User: The target is a DUF6504 domain-containing protein from a Microbacteriaceae bacterium: MGRIDEAVAVLVDHEGAPTLFRWREKDYQVSSRPVRWFARAEWWAGERAHRGIGSGVLEVEMWRFLATADGSKTSFELLHNSAANSWKLLRRFE

The starting binder is a nanobody, numbered sequentially along its chain: QVQLQESGGGLVQSGGSLRLSCAASRNIGKFSRLGWYRQAPGNQRELVASITWNGRTDYVDSVKGRFTISRDIAENTVYLQMNSLNPEDTAVYYCKGDNLSGVTVKEYWGKGTQVTVSS

Co-folded model of the target and the binder:
């Protein structure tokens, strides 16, 4: 399964964790406690191939959780760019 | 265009209760999320409580157990029941609607209603 890499609209709770997102005309309700981590902004940032290895250069906020749209639970990974206040769906897991 | 109108604010003594209402000009069942925010003088507007289209609620820690958000889809109204009020709850309270639209979130705000809690 290839990388998805699509912009999505996301609503977050008071702690900043995803609660709802829309992807390809469907609304997905987050149904597990989201896990957050920070990752290097490598190939998915589009620019990192030209950077040397360096801590803190481009770390992006990553989220993984289960969500449902039609009764089926699917695992999703989202990238959050806090500076731009934007979100991308990176992967879907079955 | 959606219009949101708050009511139910006022002056209440510490320990008291108020119920805020937010009437919408359109079917509130089509909002992805509805919520209440508040802004005290000198502070930024903060989330108080929200409810999603399928009924999931979220509350800021300072109001958990005291405030309850609910909605009545047939009446196009969302409510905030505020119990055990204290002076720190004094603020202008705003109703907000959110719609997920394409890759963006459209936001709709009410004009606010003042809540003042005296000691």
């Amino acid at each position: 399964m290839g990388r998805i890499d699509e912009a999505v609209a996301v609503l977050v709770d008071h702690e900043g964790a995803p609660t709802l997102f829309r992807w390809r005309e469907k609304d997905y309700q987050v149904s597990s406690r989201p896990v957050r981590w920070f990752a290097r902004a490598e190939w998915w940032a589009g620019e990192r191939a030209h950077r040397g290895i360096g801590s803190g250069v481009l770390e992006v906020e990553m989220w993984r959780f289960l969500a449902t749209a039609d009764g089926s639970k699917t695992s999703f990974e989202l990238l959050h760019n806090s500076a731009a206040n934007s979100w991308k769906l990176l992967r879907r897991f079955e | 265009q959606v219009q949101l109108q708050e009511s139910g604010g006022g002056l209440v003594q510490s320990g008291g209760s108020l119920r805020l209402s937010c009437a919408a000009s359109r079917n509130i069942g089509k909002f992805s999320r509805l919520g209440w925010y508040r802004q005290a003088p000198g502070n930024q507007r903060e989330l108080v409580a929200s409810i999603t289209w399928n009924g999931r609620t979220d509350y800021v820690d300072s109001v958990k157990g005291r405030f309850t958000i609910s909605r009545d889809i047939a009446e196009n109204t969302v409510y905030l029941q505020m119990n055990s009020l204290n002076p720190e709850d004094t603020a202008v309270y705003y109703c907000k609607g959110d719609n997920l639209s394409g890759v963006t979130v459209k936001e709709y705000w009410g004009k606010g209603t003042q809540v003042t809690v005296s000691s």

All structures and effects on binding here are computational predictions, not measurements.

Is D58I/L100P/T104I predicted to help or hurt?

Reply: It hurts, and the mutant has no reliable pose. In the starting binder, Asp58 in CDR2 hydrogen-bonds to the target's His14, while Leu100 in CDR3 rests against the target's Ala9, Leu11, Phe21 and Arg22 and makes a backbone hydrogen bond to Arg22. Isoleucine cannot replace aspartate's polar bonds, and proline lacks a backbone NH, so either swap could be responsible. The binder's Thr104 only grazes the target's Ala9.

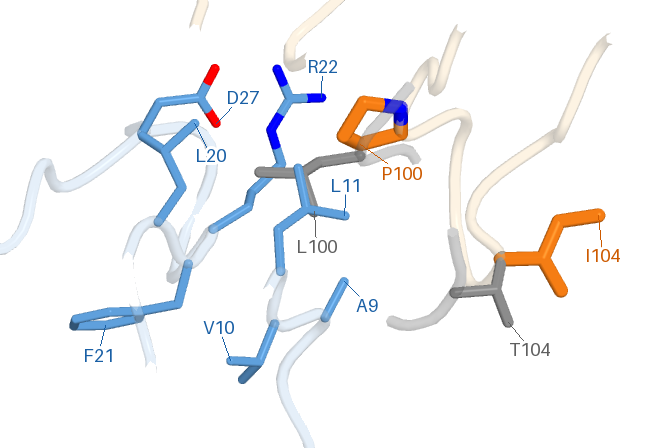
L100P and T104I overlaid on the starting pose near the target's Ala9, Leu11, Phe21 and Arg22, with old side chains gray, new ones orange and target residues blue. Each close-up shows one of several predicted models, with close polar atoms joined by dashes; only those that persist from model to model count as bonds in the text.

User: Any predicted binding benefit from Y59T/L100M/V105W?

Reply: None. It's a major liability, with no dependable pose. The binder's Tyr59 bonds to the target's His14 through its backbone, and Leu100 and Val105 both lean on the target's Leu11. Tryptophan may be too bulky to replace that valine, but the three swaps cannot be separated.

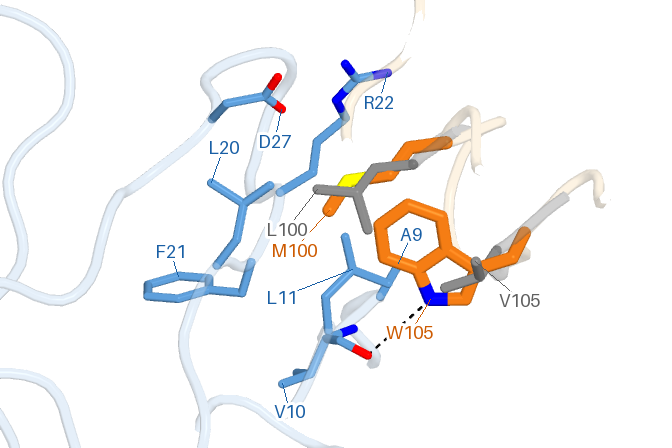
L100M and V105W with the target's Ala9, Leu11, Phe21 and Arg22.

User: Pick the word for the modelled binding of T52S/D58N: stronger or weaker?

Reply: Weaker. The binder's residue 52 trades packing on the target's Leu20 for a hydrogen bond to Gln29, and its Ser32 and Trp53 reach the target's Asp27. However, Asn58 holds no steady contact, and the binder's Leu47 and Tyr59 also let go of His14. Asparagine removes a like-charge pairing with the target's Asp13, but losing the grip on His14 seems to matter more.

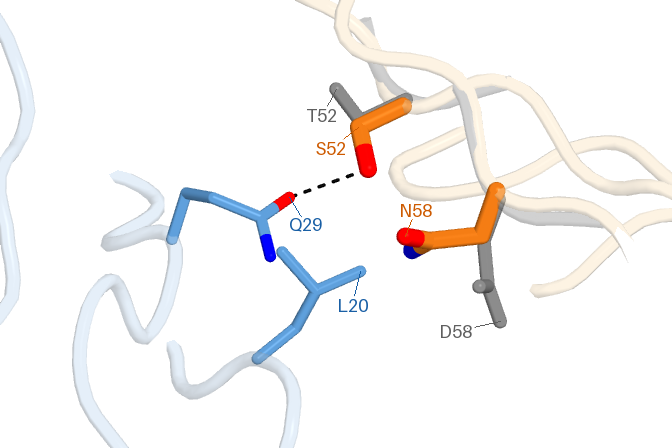
D58N and T52S, with the old binder overlaid on the new pose and the target's Leu20 and Gln29 drawn.

User: How would you characterise the computed impact of N54T/V103F on the bound state?

Reply: It is destabilised. In CDR2, Thr54 keeps asparagine's hydrogen bond to the target's Gln29. In CDR3, Phe103 covers the target's Val8 as well as Ala7, and the binder's Trp53 gains contact with Asp27. These contacts don't explain the decline.

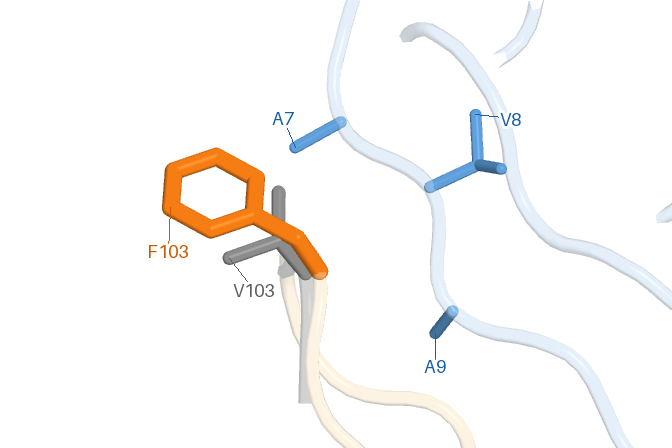
V103F beside the target's Ala7, Val8 and Ala9.

User: Is D58S/S101L expected to strengthen binding?

Reply: No, binding gets weaker, and the binder cannot be placed with confidence. Its Ser101 only brushes the target's Arg22, so Asp58 has more to lose. Serine is shorter and uncharged, and may fail to hold the target's His14, though the new leucine could also contribute.

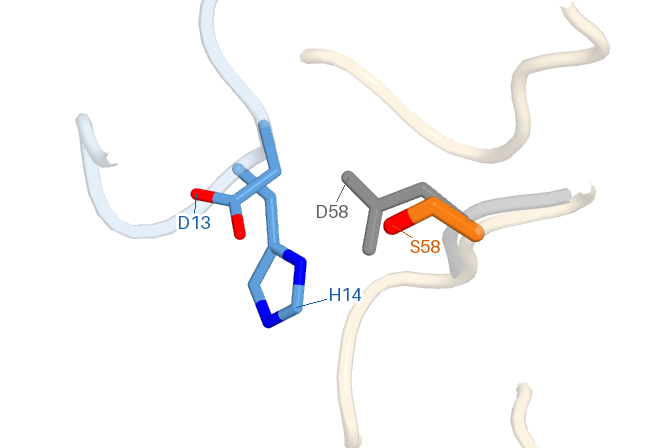
D58S overlaid on the starting pose by the target's Asp13 and His14.

User: Does R33G/T52K help or hurt in the predictions?

Reply: It hurts badly, leaving the pose uncertain. Arg33 in CDR1 lies against the target's Leu11 and hydrogen-bonds to the backbone of Val12, and glycine has no side chain for either job. Lysine also puts a long, charged group where the binder's Thr52 meets the target's hydrophobic Leu20.

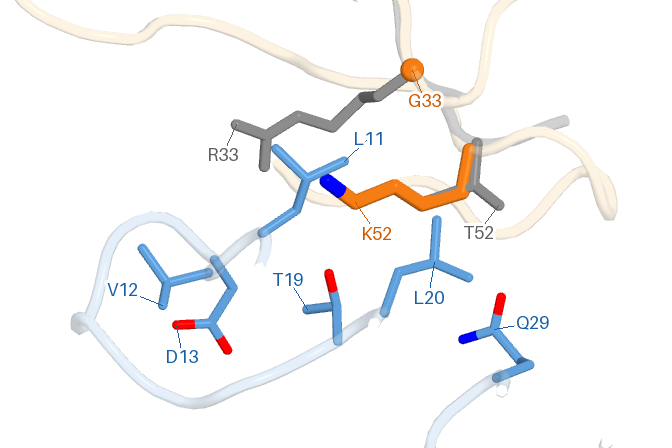
R33G and T52K overlaid on the starting pose near the target's Leu11, Val12 and Leu20.

User: Any computed benefit from N54F/L100F/T104I?

Reply: Yes, a predicted benefit, and this mutant becomes the current lead. The binder's Phe54 gives up a hydrogen bond to Gln29 and instead packs on the target's Leu20 and Gln29. Phe100 retains leucine's packing partners and adds the target's Val10, Leu20 and Asp27. Ile104, like threonine, hardly reaches Ala9. The broad rings plausibly cover the target's largely hydrophobic strands better, although no single swap can take the credit.

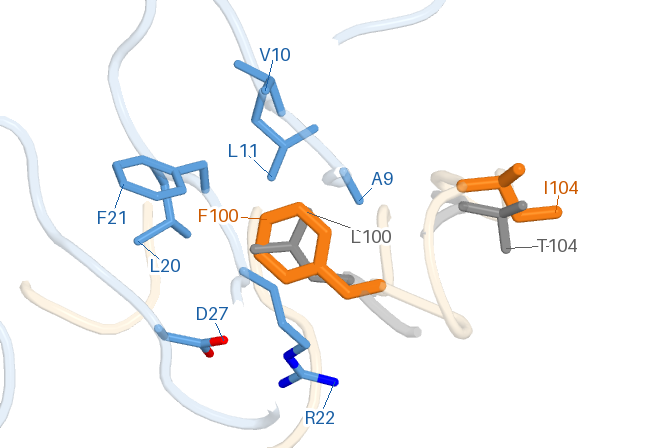
L100F and T104I with the target's Ala9, Val10, Leu11, Leu20, Phe21, Arg22 and Asp27.

User: Against that lead, is D58Y/V103W predicted to bind more strongly or more weakly?

Reply: More weakly. The binder's Tyr58 still hydrogen-bonds to the target's His14 but loses the bond to its backbone. Trp103 meets the same Ala7 and Val8 that valine does. Elsewhere, the binder's Leu47 leaves His14, Arg56 shifts its packing from the target's Thr19 to Gln29, and Thr52 gains Leu20. A looser hold on the His14 loop may be the cost.

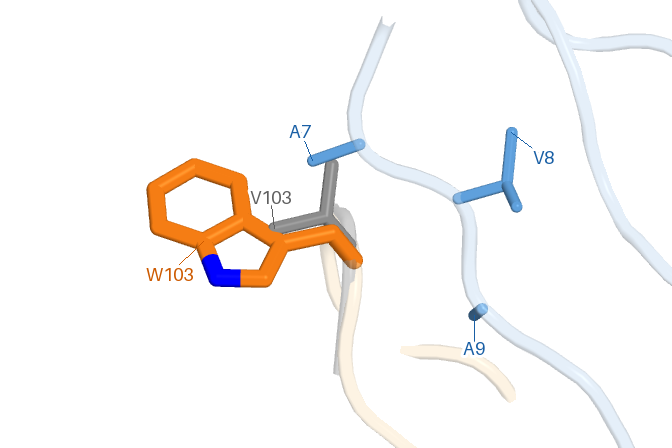
V103W beside the target's Ala7, Val8 and Ala9.

User: What does R33M/D98E/V103A do to the modelled bound state?

Reply: It destabilises it severely, and no trustworthy pose emerges. Methionine cannot reproduce the hydrogen bond from the binder's Arg33 to the target's Val12. Glutamate lengthens a CDR3 side chain already touching the target's Leu11, and alanine offers less surface to Ala7 and Val8. Any of these could contribute.

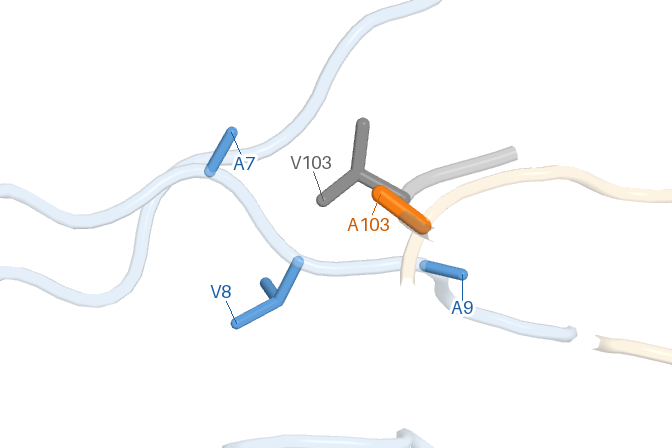
V103A overlaid on the lead's pose by the target's Ala7, Val8 and Ala9.

User: Does R56K/V105Q strengthen predicted binding?

Reply: No, it gets much weaker, with no convincing pose. The binder's Arg56 rests on the target's Thr19 and hydrogen-bonds to the backbone of Val30. Lysine keeps the charge but lacks arginine's reach and flat, multi-donor tip. Glutamine, meanwhile, puts a polar group where Val105 meets the target's nonpolar Leu11.

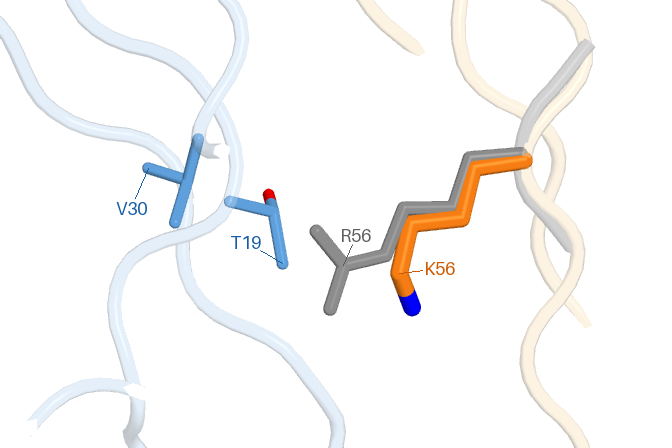
R56K overlaid on the lead's pose with the target's Thr19 and Val30.

User: Should we expect F54Y/I104V to help or hurt?

Reply: Neither, so the current lead stays. The binder's Tyr54 keeps the ring against the target's Leu20 and Gln29 and adds a hydrogen bond to the backbone of Thr19, while Val104 remains peripheral. The new bond may only repay the cost of taking the hydroxyl out of water.

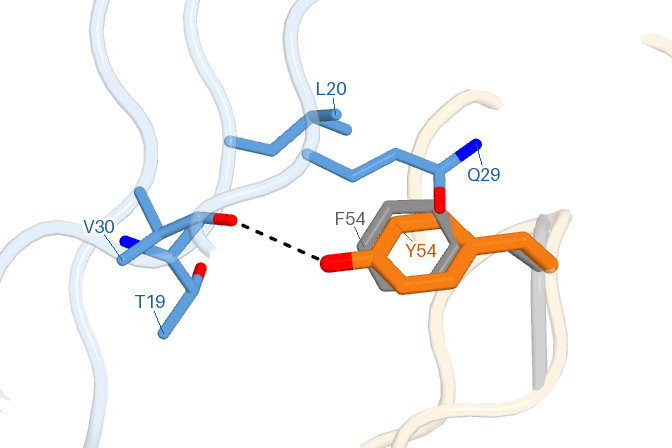
F54Y among the target's Thr19, Leu20, Gln29 and Val30.

User: Any predicted benefit from Y59E/F100Y?

Reply: None. It's a serious liability, and the pose becomes unreliable. The lead's Phe100 is closely surrounded by target residues including Leu11, Leu20 and Phe21, which may leave no room or partner for a hydroxyl. Tyr59 only skims the target's His14 in this lead, but glutamate there could add repulsion near the target's Asp13.

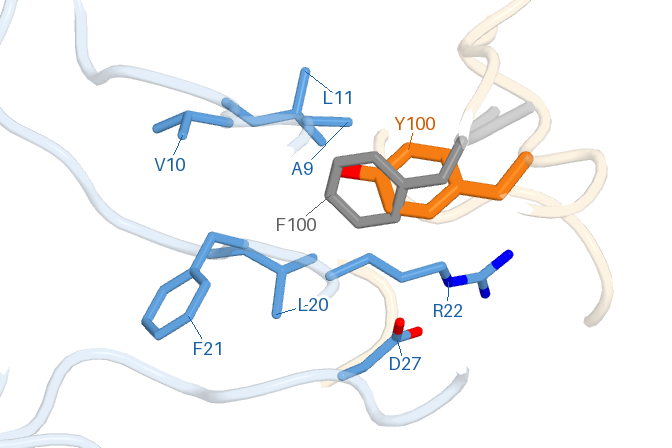
F100Y overlaid on the lead's pose near the target's Leu11, Leu20, Phe21 and Arg22.

User: Stronger or weaker modelled binding for W53S/I104W?

Reply: Stronger, making this the current lead. In CDR2, Trp53 lies against the target's Asp27, whereas Ser53 only grazes Leu20. Trp104 touches the target's Ala9 as lightly as isoleucine does. The contacts offer no clear explanation, though removing a bulky ring from beside a charged residue might help.

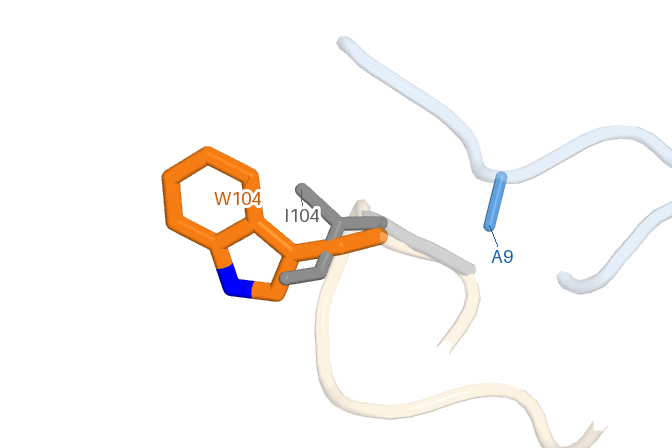
I104W beside the target's Ala9.

User: How would you characterise the predicted effect of S32N/W104I on the bound state?

Reply: It is stabilised, and this mutant takes over as the current lead. Ser32 in CDR1 only brushes the target's Leu11, Leu20 and Asp27, while the longer Asn32 hydrogen-bonds to Asp27. An amide donor suits that carboxylate and is a plausible source of the gain, though it isn't tested alone. The binder's residue 104 returns to isoleucine, still scarcely touching Ala9.

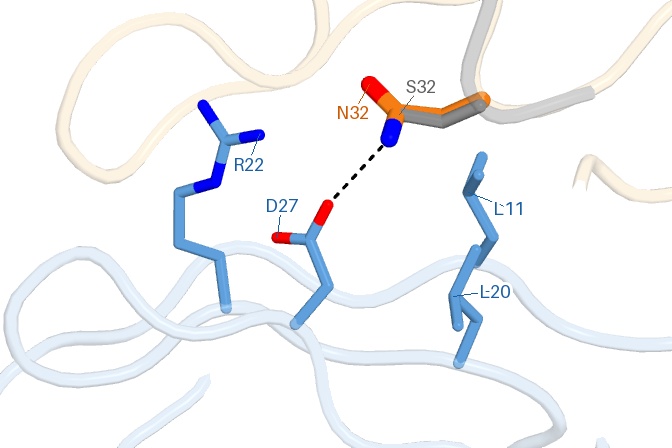
S32N with the target's Leu11, Leu20, Arg22 and Asp27.

User: Is S53K/Y59R computed to strengthen binding?

Reply: No, binding stays about the same, and the lead is kept. The binder's Lys53 forms a salt bridge with the target's Asp27 but also approaches the positive Arg22. Arg59 loses the backbone hydrogen bond to the target's His14 that Tyr59 makes in this lead. Gains and losses may cancel.

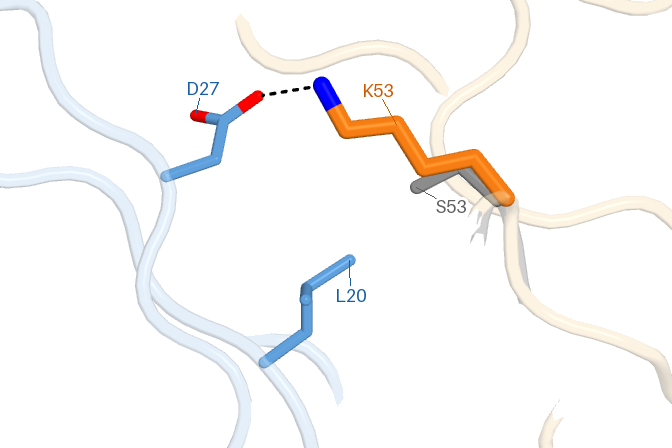
S53K near the target's Leu20 and Asp27.

User: Is N32M/V103W predicted to help or hurt?

Reply: It hurts a great deal. The binder's Met32 packs on the target's Leu20 and Asp27 but gives up the hydrogen bond, and Trp103 finds no partners beyond Ala7 and Val8. The framework residues Leu47 and Val60 also lose the target's His14, and Asp58 moves away from Asp13, suggesting that the binder shifts as a whole.

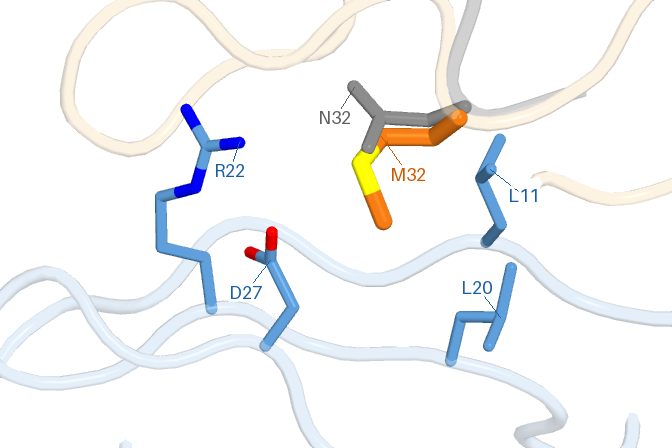
N32M with the target's Leu11, Leu20, Arg22 and Asp27.

User: Any expected benefit from S53V/R56N/F100L?

Reply: None. It's a liability. The binder's Asn56 loses arginine's packing on the target's Thr19 and its bond to Val30. Leu100 keeps the backbone bond to the target's Arg22 but no longer reaches Val10 or Asp27. Val53, like serine, only skims Leu20, so the shorter side chains at 56 and 100 are the likelier causes.

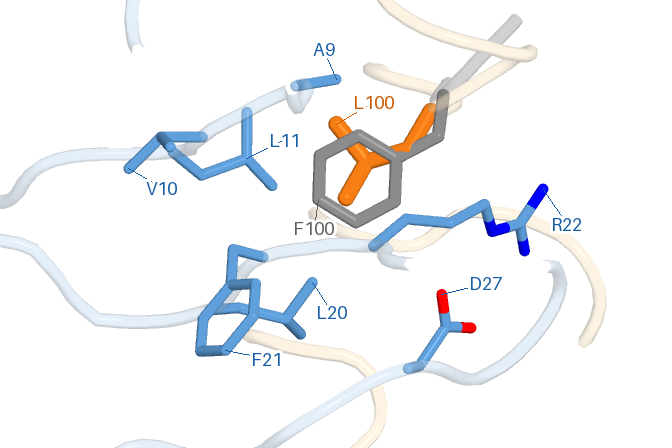
F100L among the target's Val10, Leu11, Leu20, Phe21, Arg22 and Asp27.

User: Pick the word for the predicted binding of N32T/F54W/V103I: stronger or weaker?

Reply: Weaker, by a wide margin. The binder's Thr32 leans on the target's Leu11 instead of bonding to Asp27. Trp54 keeps Leu20 and Gln29 and extends to Asp27, Ile103 loses the target's Val8, and Arg56 comes off Thr19. The missing Asp27 bond may contribute, but the starting design lacks it too, and the larger ring could also disturb the fit.

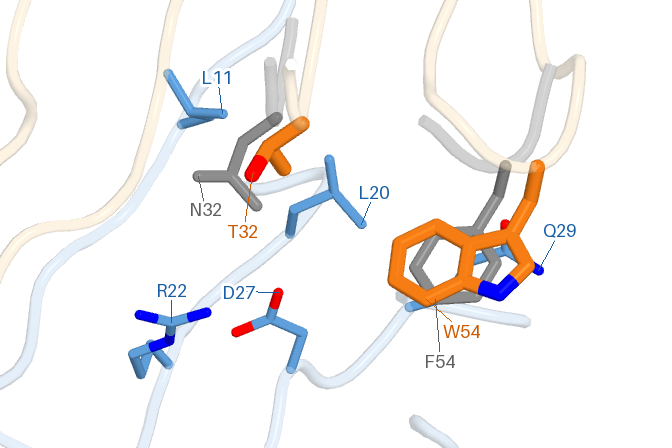
F54W and N32T with the target's Leu11, Leu20, Arg22, Asp27 and Gln29.

User: Which design is best overall?

Reply: The current lead, which carries S32N/W53S/N54F/L100F/T104I relative to the start. It has a confident modelled interface and is predicted to bind far better than the starting nanobody.

Its sequence is: QVQLQESGGGLVQSGGSLRLSCAASRNIGKFNRLGWYRQAPGNQRELVASITSFGRTDYVDSVKGRFTISRDIAENTVYLQMNSLNPEDTAVYYCKGDNFSGVIVKEYWGKGTQVTVSS

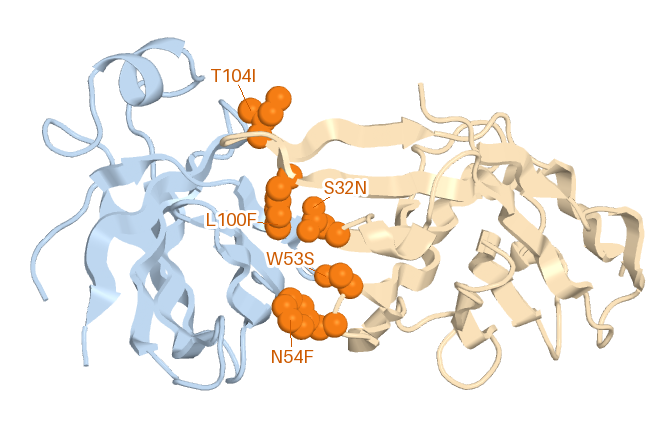
The final complex, with the target pale blue, the binder pale orange and side chains that differ from the start as orange spheres.

User: What does this target want from a binder?

Reply: The predictions favor hydrophobic cover over the target's strands, with polar bonds around it. The binder's Phe100 spans the patch around Leu11, Leu20 and Phe21, while phenylalanine or tyrosine at 54 covers Leu20 and Gln29. Valines at 103 and 105, along with Asp98, complete the packing on the target's Ala7, Val8 and Leu11.

For polar anchors, they favor the binder's Asn32 against the target's Asp27, Arg33 and Arg56 against the backbone of Val12 and Val30, and Asp58 against His14, supported by Leu47, Tyr59 and Val60. Binder position 104 accepts varied side chains, and 53 does well with a small serine.

Because the swaps come in groups, the cautions are inferences. Avoid replacing either arginine or Asp58, even though that aspartate sits near a like charge. Avoid giving up the hydrogen bond at 32, adding bulk at 103 or 105, and putting proline or a hydroxyl-bearing ring at 100. An added contact or salt bridge does not by itself mean stronger predicted binding.